# Minibinder variants against an AbiEii/AbiGii toxin family nucleotidyl transferase from Planctomycetota

Target sequence: MSSPRAVLLAALDTVDAGGFDYLLYGGLAAALWGDPRYTEDVDFVLFLPERHAYKFLREAARHGFSVDEDLAIQQIQVSGWARLPFGGAKSPWHLDLTLGDSPFDKSALARRKEETLFERKVWVASPEDLLIYKLVSWRDRDVMDVHAVVQRQKTLDRAYLRKWASWWAKEGVDEVERRLSDLSLGT

Starting binder sequence: MSERERAKKELEELFLERVKELFSAIDVEDSAALRGGFKRAYRFAQRVAEELGEPIWRVRVRARLSLR

Modelled complex:
């Protein structure tokens, strides 16, 4: 029986066994910092050179992930992203991987928060970094998550948020500054 | 927008379309048939980075965002 919990525990077994640097973000991190909600996705940023991605993929295969290693590496090379099904190649349960190789990702790694989820230690994106990731992706559920996090987290570092929103705008994701300015950041 | 900036934008748009086509084909075509396409797409990503004067991670970010 698979679930987001089972995927997360298998992903943690993978990173622990291989000593990989990572952070959890996306819907599970949004549930932690904002309002609890159902999500089927487990989202990791993985911090290693792309040429070493095969090390993570081989370890993941030992922990219940279905991995076509060559195809996954090629997807990562092209887009920095790959999806690893858990519990069978056609399973709806999966780990989504993003390669963390931008200057922002390096900042997020340095600021990650250690939390306990399901009696396991998990490195999670800080609330500010989670907000930035969602301001960049800006899907409908990201908009909802961003508002929930802003409402729950009354002590957000606004200068940090403005710095990285400006940085992302200069790097070609222009809307991030507008999206941030449209938020009612708490006092 | 200058003619040069328009040409750069068009180059990247062509790359992003190729990426979307390849990722859409993953569940339909077998992985051996896709590997050549992804290999050529990575070379295209590198060319986009070079022509736009951008690091490869930026090209990847736009590719990833185009898949959503």
């Amino acid at each position: 029986m698979s679930s987001p919990r089972a995927v997360l525990l298998a992903a943690l077994d993978t990173v622990d066994a291989g000593g990989f640097d990572y952070l959890l973000y996306g819907g599970l991190a949004a549930a932690l910092w904002g309002d609890p909600r159902y999500t089927e996705d487990v989202d990791f940023v993985l911090f290693l050179p792309e040429r070493h991605a095969y090390k993570f993929l081989r370890e993941a295969a030992r922990h219940g992930f279905s991995v076509d290693e060559d195809l996954a590496i090629q997807q990562i090379q092209v887009s920095g992203w790959a999806r690893l099904p858990f519990g069978g190649a056609k399973s709806p349960w999966h780990l989504d991987l993003t390669l963390g190789d931008s200057p922002f990702d390096k900042s997020a790694l340095a600021r990650r928060k250690e939390e306990t989820l399901f009696e396991r230690k998990v490195w999670v994106a800080s609330p500010e970094d989670l907000l930035i990731y969602k301001l960049v992706s800006w899907r409908d559920r990201d908009v909802m998550d961003v508002h929930a996090v802003v409402q729950r987290q009354k002590t957000l570092d606004r200068a940090y948020l403005r710095k990285w929103a400006s940085w992302w705008a200069k790097e070609g994701v222009d809307e991030v500054e507008r999206r941030l300015s449209d938020l009612s950041l708490g006092t | 927008m200058s003619e040069r900036e328009r040409a750069k934008k068009e180059l990247e748009e062509l790359f992003l379309e190729r990426v979307k086509e390849l990722f859409s084909a993953i569940d339909v075509e077998d992985s051996a048939a896709l590997r050549g396409g992804f290999k050529r797409a990575y070379r295209f990503a590198q060319r986009v980075a070079e022509e736009l004067g951008e690091p490869i991670w930026r090209v990847r970010v736009r590719a990833r965002l185009s898949l959503r």

All structures and binding changes described here were computed, and none was measured in the lab.

## R35N and W57F

Binder R35, in helix 2, formed a salt bridge with target D68 and touched D70 and Q74. Binder W57, in helix 3, lay against target D101, S102, P103, W167, W168 and E171. R35N with W57F yielded a binder predicted to grip the target less firmly than the parent sequence. N35 touched only Q74, and F57 no longer reached W168 or E171. Either the lost charge or the smaller ring could have been responsible.

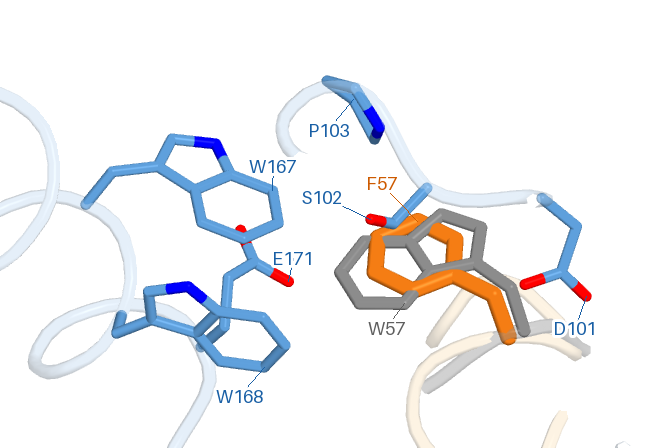
W57F near target D101, P103, W167, W168 and E171, with the old side chain gray, the new one orange and target residues blue. Throughout, dashed lines are the polar contacts of just the one model drawn; the text follows the consensus of the predictions, so the two can differ.

## R58K

Binder R58, in helix 3, made a salt bridge with target E171. Bearing R58K, the binder was predicted to bind more strongly, and this variant became the parent sequence. K58 kept the bridge and added a hydrogen bond to the E171 backbone, while binder R64 gained one to the backbone of target S79. Lysine's compact charged tip may have fitted this spot better.

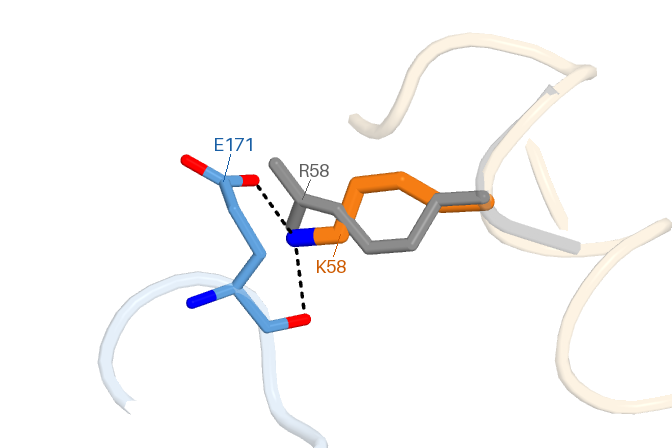
R58K beside target E171.

## L65V

Binder L65, in helix 3, rested on target V136 and S137. Had L65V gone ahead, the parent sequence would have been the better binder, by prediction. V65 only grazed V136, and the backbone hydrogen bonds gained with R58K disappeared. Valine was probably too short, and it also suits helices less well than leucine.

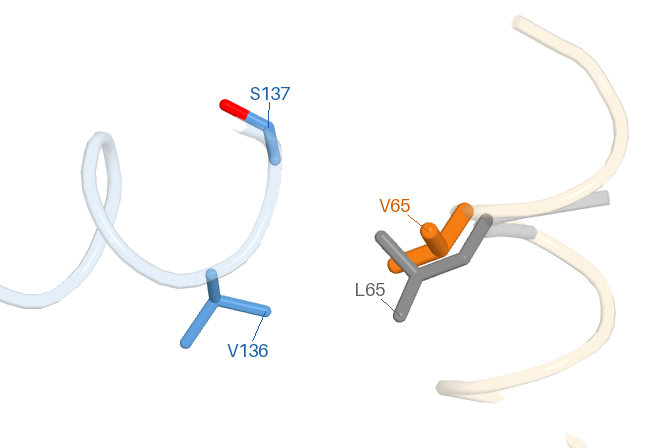
L65V with target V136 and S137.

## R35T and R60H

Binder R35 paired with target D68. Binder R60, in helix 3, formed salt bridges with target E50 and D101, hydrogen-bonded to the Q77 backbone and touched S79. With R35T and R60H in place, predicted binding was weaker than for the parent sequence. T35 touched only D70. H60 hydrogen-bonded to Q77 and D101, but neither new residue formed a salt bridge. Threonine and a mostly neutral histidine were likely poorer partners for these acidic residues, though their effects could not be separated.

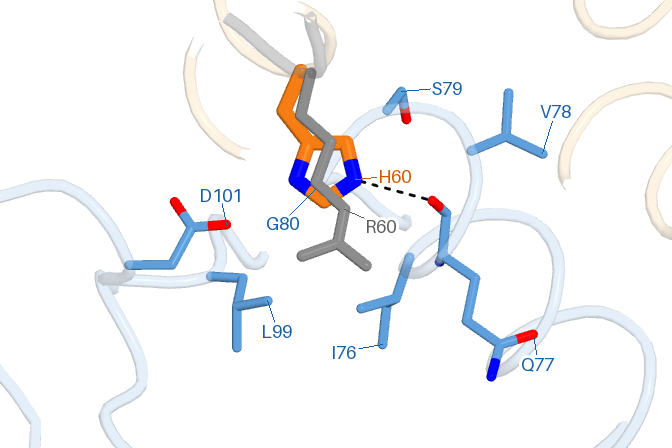
R60H among target Q77, S79, G80 and D101.

## L34I

Binder L34, in helix 2, leaned on target L71. L34I yielded a binder expected to grip about as firmly as the parent sequence, which was retained. I34 made only marginal contact with L71, suggesting that close packing here mattered little.

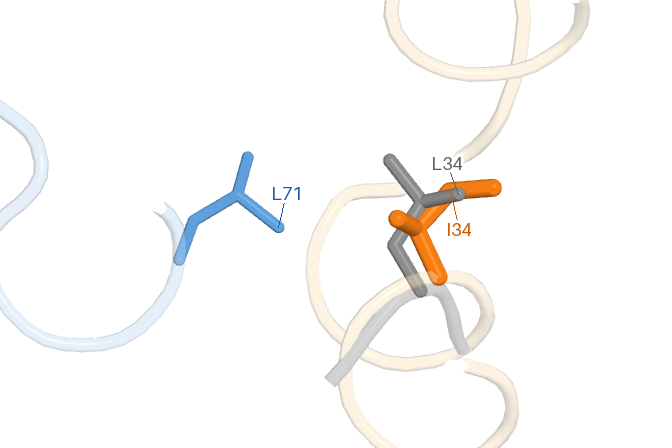
L34I next to target L71.

## S31R and R60T

Binder S31, in helix 2, only brushed target D68, while binder R60 bridged target E50 and D101. Bearing S31R and R60T, the binder was predicted to bind far less strongly. R31 gained a salt bridge with D68, but T60 merely touched target V78 and S79, and binder W57 lost target W168 and E171. The new ion pair apparently could not replace the network around R60, although neither mutation was tested alone.

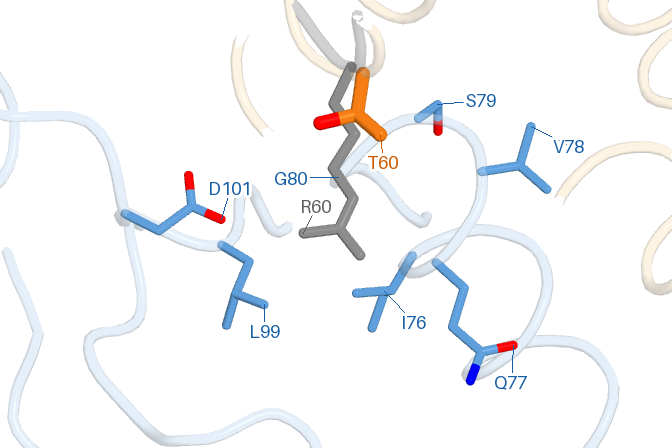
R60T with target Q77, V78, S79 and D101.

## V19W

Binder V19, in helix 1, sat against target V78. The predictions indicated that adopting V19W would have left the parent sequence the better binder. W19 reached both V78 and S79, but binder F23 lost its contacts with target Q75 and S79. The bulky indole may have crowded out its neighbor one turn along the helix.

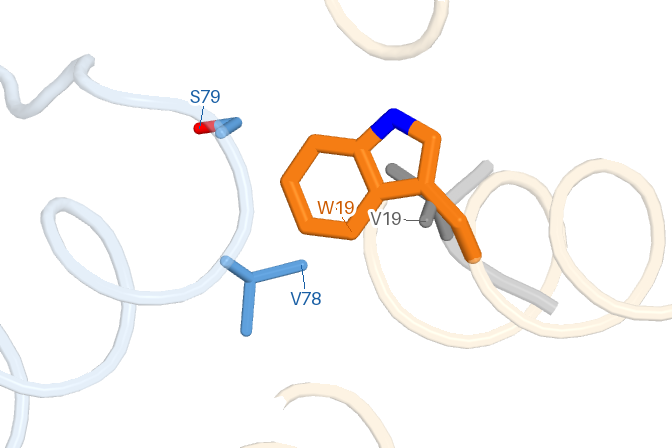
V19W beside target V78 and S79.

## A41I and W57H

Binder A41, in helix 2, touched target V78, and binder W57 covered the patch that included target P103, W167 and W168. With A41I and W57H in place, modelled binding was weaker than for the parent sequence. H57 traded that broad packing for a hydrogen bond to target E171. I41 still touched V78, but binder F15 and V19 no longer did. The loss of aromatic surface was a plausible cause, though the change at position 41 may have contributed.

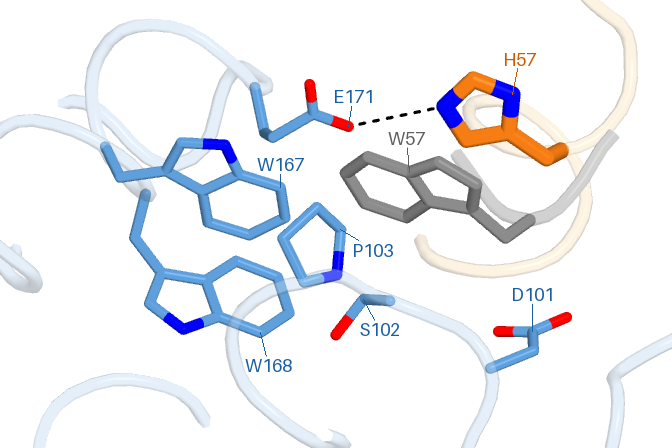
W57H with target D101, P103, W167, W168 and E171.

## I26W

Binder I26, in helix 1, made slight contact with target Q75. I26W yielded a binder predicted to hold the target less firmly than the parent sequence. W26 settled against Q75, but binder L34 lost target L71, and the backbone of binder R35 lost its hydrogen bond to target Q74. The large ring may have shifted helix 2.

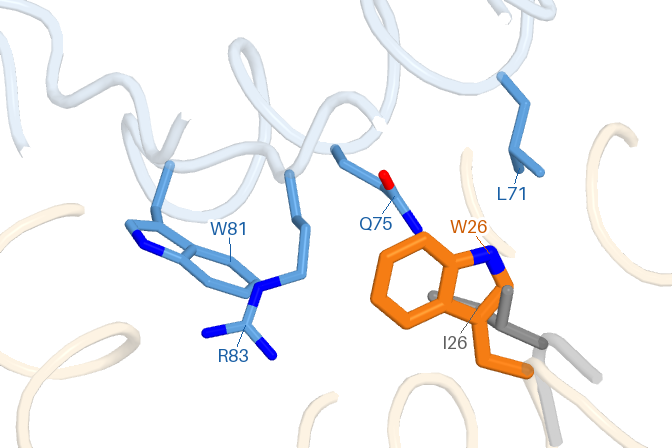
I26W near target L71, Q75, W81 and R83.

## L34F and V61M

Binder L34 touched target L71, and binder V61, in helix 3, touched target W168. Bearing L34F and V61M, the binder was expected to bind less strongly. M61 stayed on W168, whereas F34 found no lasting partner. Binder R35 and F38 lost target Q74 and V78 respectively, and binder D30 came near the like-charged target D68. Helix 2 seemed to have been disturbed, but either mutation could have done it.

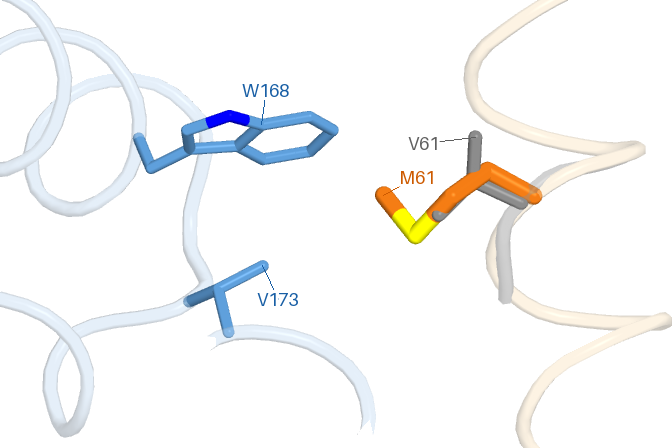
V61M with target W168 and V173.

## R60E

Binder R60 held target E50 and D101 through salt bridges and bonded to the Q77 backbone. Had R60E been adopted, the parent sequence would have been by far the better predicted binder. The variant could not be placed reliably on the target, so its contacts were unknown. A carboxylate between two acidic residues would probably be repelled, consistent with the predicted losses in the variants carrying H60 and T60.

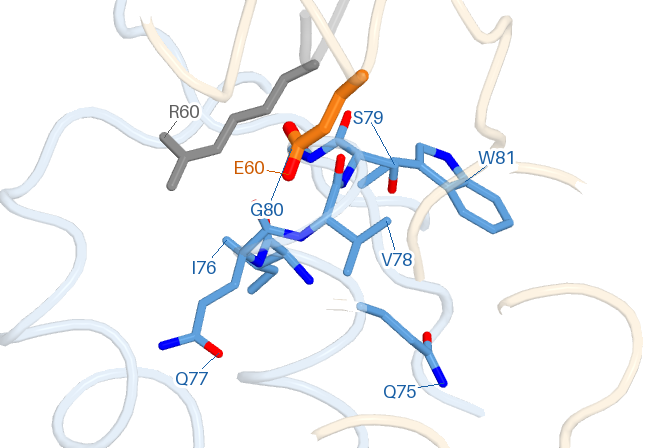
R60E laid onto the earlier design's pose, near target Q77, V78, S79 and G80.

## S31P and L67I

Binder S31 skimmed target D68, and binder L67, in helix 3, lightly touched target S79 and W81. With S31P and L67I in place, predicted binding was stronger, and this variant became the parent sequence. I67 lay against W81, while P31 made no persistent target contact. Binder R35 took over from L34 in touching target L71. Better packing on the tryptophan could have helped, as could proline stiffening the beginning of helix 2, but neither mutation was isolated.

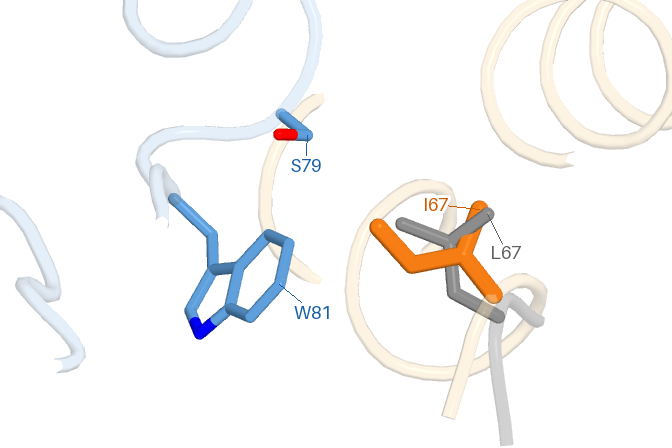
L67I beside target S79 and W81.

## E12L and A41L

Binder E12, in helix 1, had no stable target contact, and binder A41 touched target V78. E12L with A41L yielded a binder predicted to grip about as firmly as the parent sequence, and the pair was not kept. L12 stayed off the target. L41 touched V78 while binder F15 and V19 lost it, as had happened with I41. A larger residue here seemed to replace existing contacts rather than add to them.

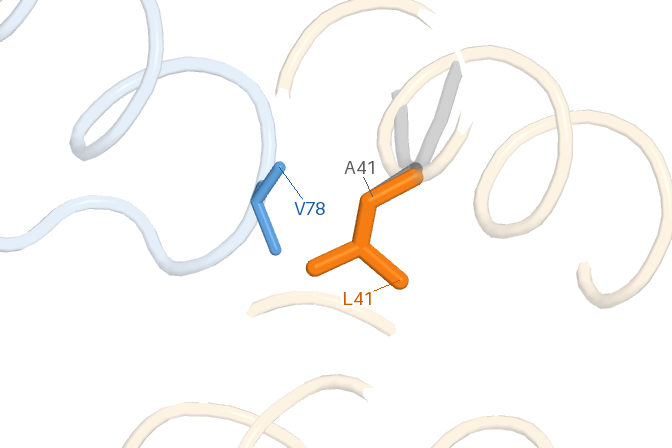
A41L next to target V78.

## F23H and R35G

Binder F23, in helix 1, lay across target Q75, S79 and W81. Binder R35 paired with target D68 and ran along D70, L71 and Q74. Bearing F23H and R35G, the binder was predicted to bind much less strongly. H23 stayed on Q75 and W81 and hydrogen-bonded to S79, but G35 lost steady contact, and binder Y42 lost its hydrogen bond to target E50. Glycine removed a long side chain and may have loosened helix 2, though the more polar ring at 23 could also have cost something.

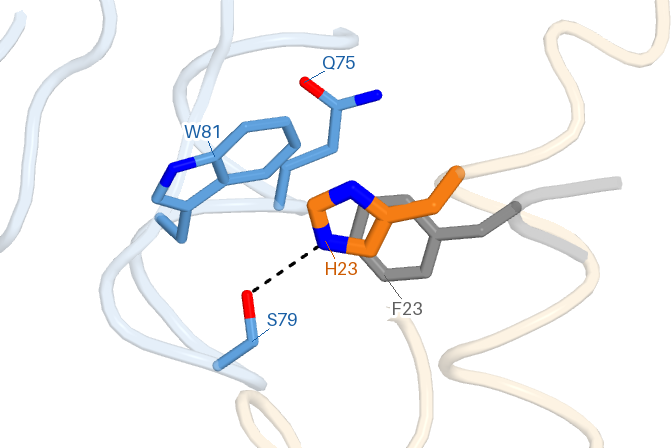
F23H with target Q75, S79 and W81.

## A63P and R64K

In helix 3, binder A63 touched target S79, while binder R64 bonded to the S79 backbone and lay on target W81 and T98. Had A63P and R64K gone ahead, the parent sequence would have been the far better binder in the predictions. No dependable bound structure emerged. Proline lacks the backbone NH that a helix needs mid-span, making it the likelier cause, but K64 was not tested separately.

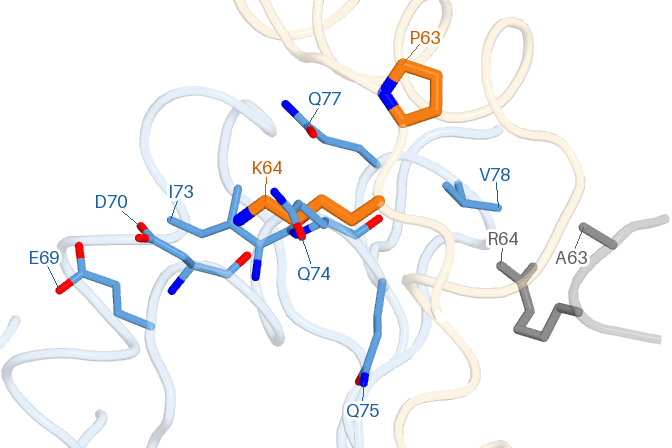
A63P and R64K laid onto the earlier design's pose, with target D70, Q74, Q75, Q77 and V78.

## A41S and Y42T

Binder A41 touched target V78. Binder Y42, also in helix 2, hydrogen-bonded to target E50 and covered Q77 and V78. With A41S and Y42T in place, computed binding was much weaker than for the parent sequence. S41 scarcely reached V78, and T42 touched only target Q74. Together, these small polar residues probably gave up both nonpolar cover for V78 and the reach to E50.

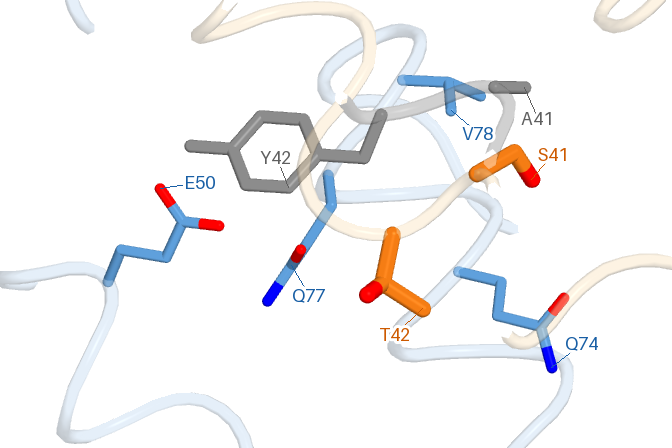
A41S and Y42T near target E50, Q74, Q77 and V78.

## F38S and A63Q

Binder F38, in helix 2, spanned target L71, Q74, Q75 and V78, and binder A63 sat against target S79. F38S with A63Q yielded a binder expected to grip far less firmly than the parent sequence. Its position on the target was too uncertain to assign contacts. Serine may have left a cavity where the ring had been, glutamine may have crowded S79, or both.

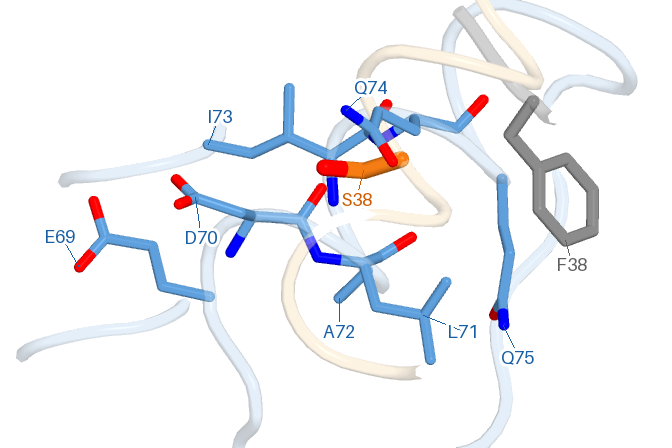
F38S laid onto the earlier design's pose, near target L71, Q74 and Q75.

## R35Y

Binder R35 formed its salt bridge with target D68 and touched D70, L71 and Q74. Bearing R35Y, the binder was predicted to bind with roughly unchanged strength, and the parent sequence was retained. Y35 hydrogen-bonded to D68, covered the same residues and bonded to Q74 through its backbone. Reach and a hydrogen-bond donor therefore seemed sufficient here, even without a positive charge.

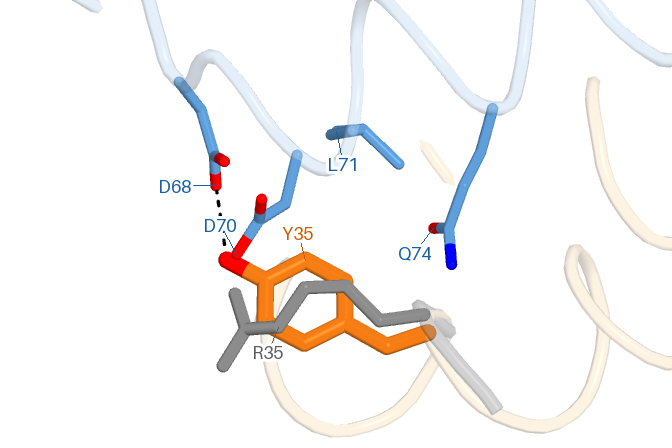
R35Y with target D68, D70, L71 and Q74.

## The final design and what the target favored

The best design carried S31P, R58K and L67I, and was predicted to bind more strongly than the starting binder, with a confidently modelled interface.

Final binder sequence: MSERERAKKELEELFLERVKELFSAIDVEDPAALRGGFKRAYRFAQRVAEELGEPIWKVRVRARLSIR

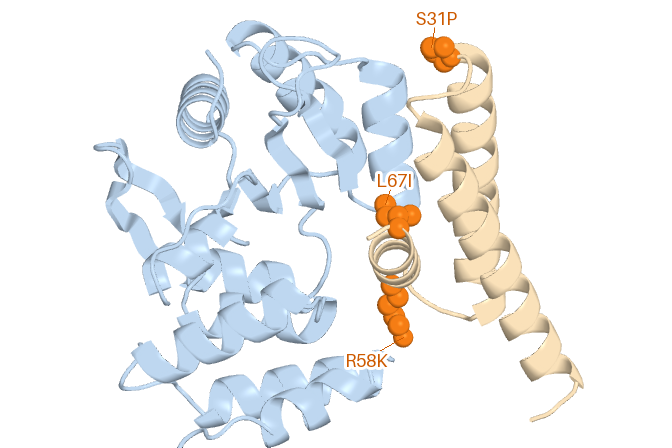
The whole final complex, with the target pale blue, the binder pale orange and the side chains that differ from the start as orange spheres.

The predictions favored a nonpolar cradle for target V78, built from binder F15, V19, F38, A41 and Y42, with F23 alongside on target Q75, S79 and W81. They also favored arginine at binder position 60 between target E50 and D101, lysine at 58 against target E171, and leucine over valine at 65 beside target V136. Binder position 35 suited a long hydrogen-bond donor, arginine or tyrosine, reaching target D68. Evidence from paired mutations supported keeping the large aromatics at binder positions 38, 42 and 57, the last against target W167 and W168, and including P31 with I67.

The clearest things to avoid, by prediction, were a negative charge at binder position 60 and tryptophan at 19 or 26. Short side chains at 35 and proline or glutamine at 63 appeared only in paired variants, all with weaker predicted binding. Added bulk brought no predicted gain where it displaced the contacts of neighboring residues.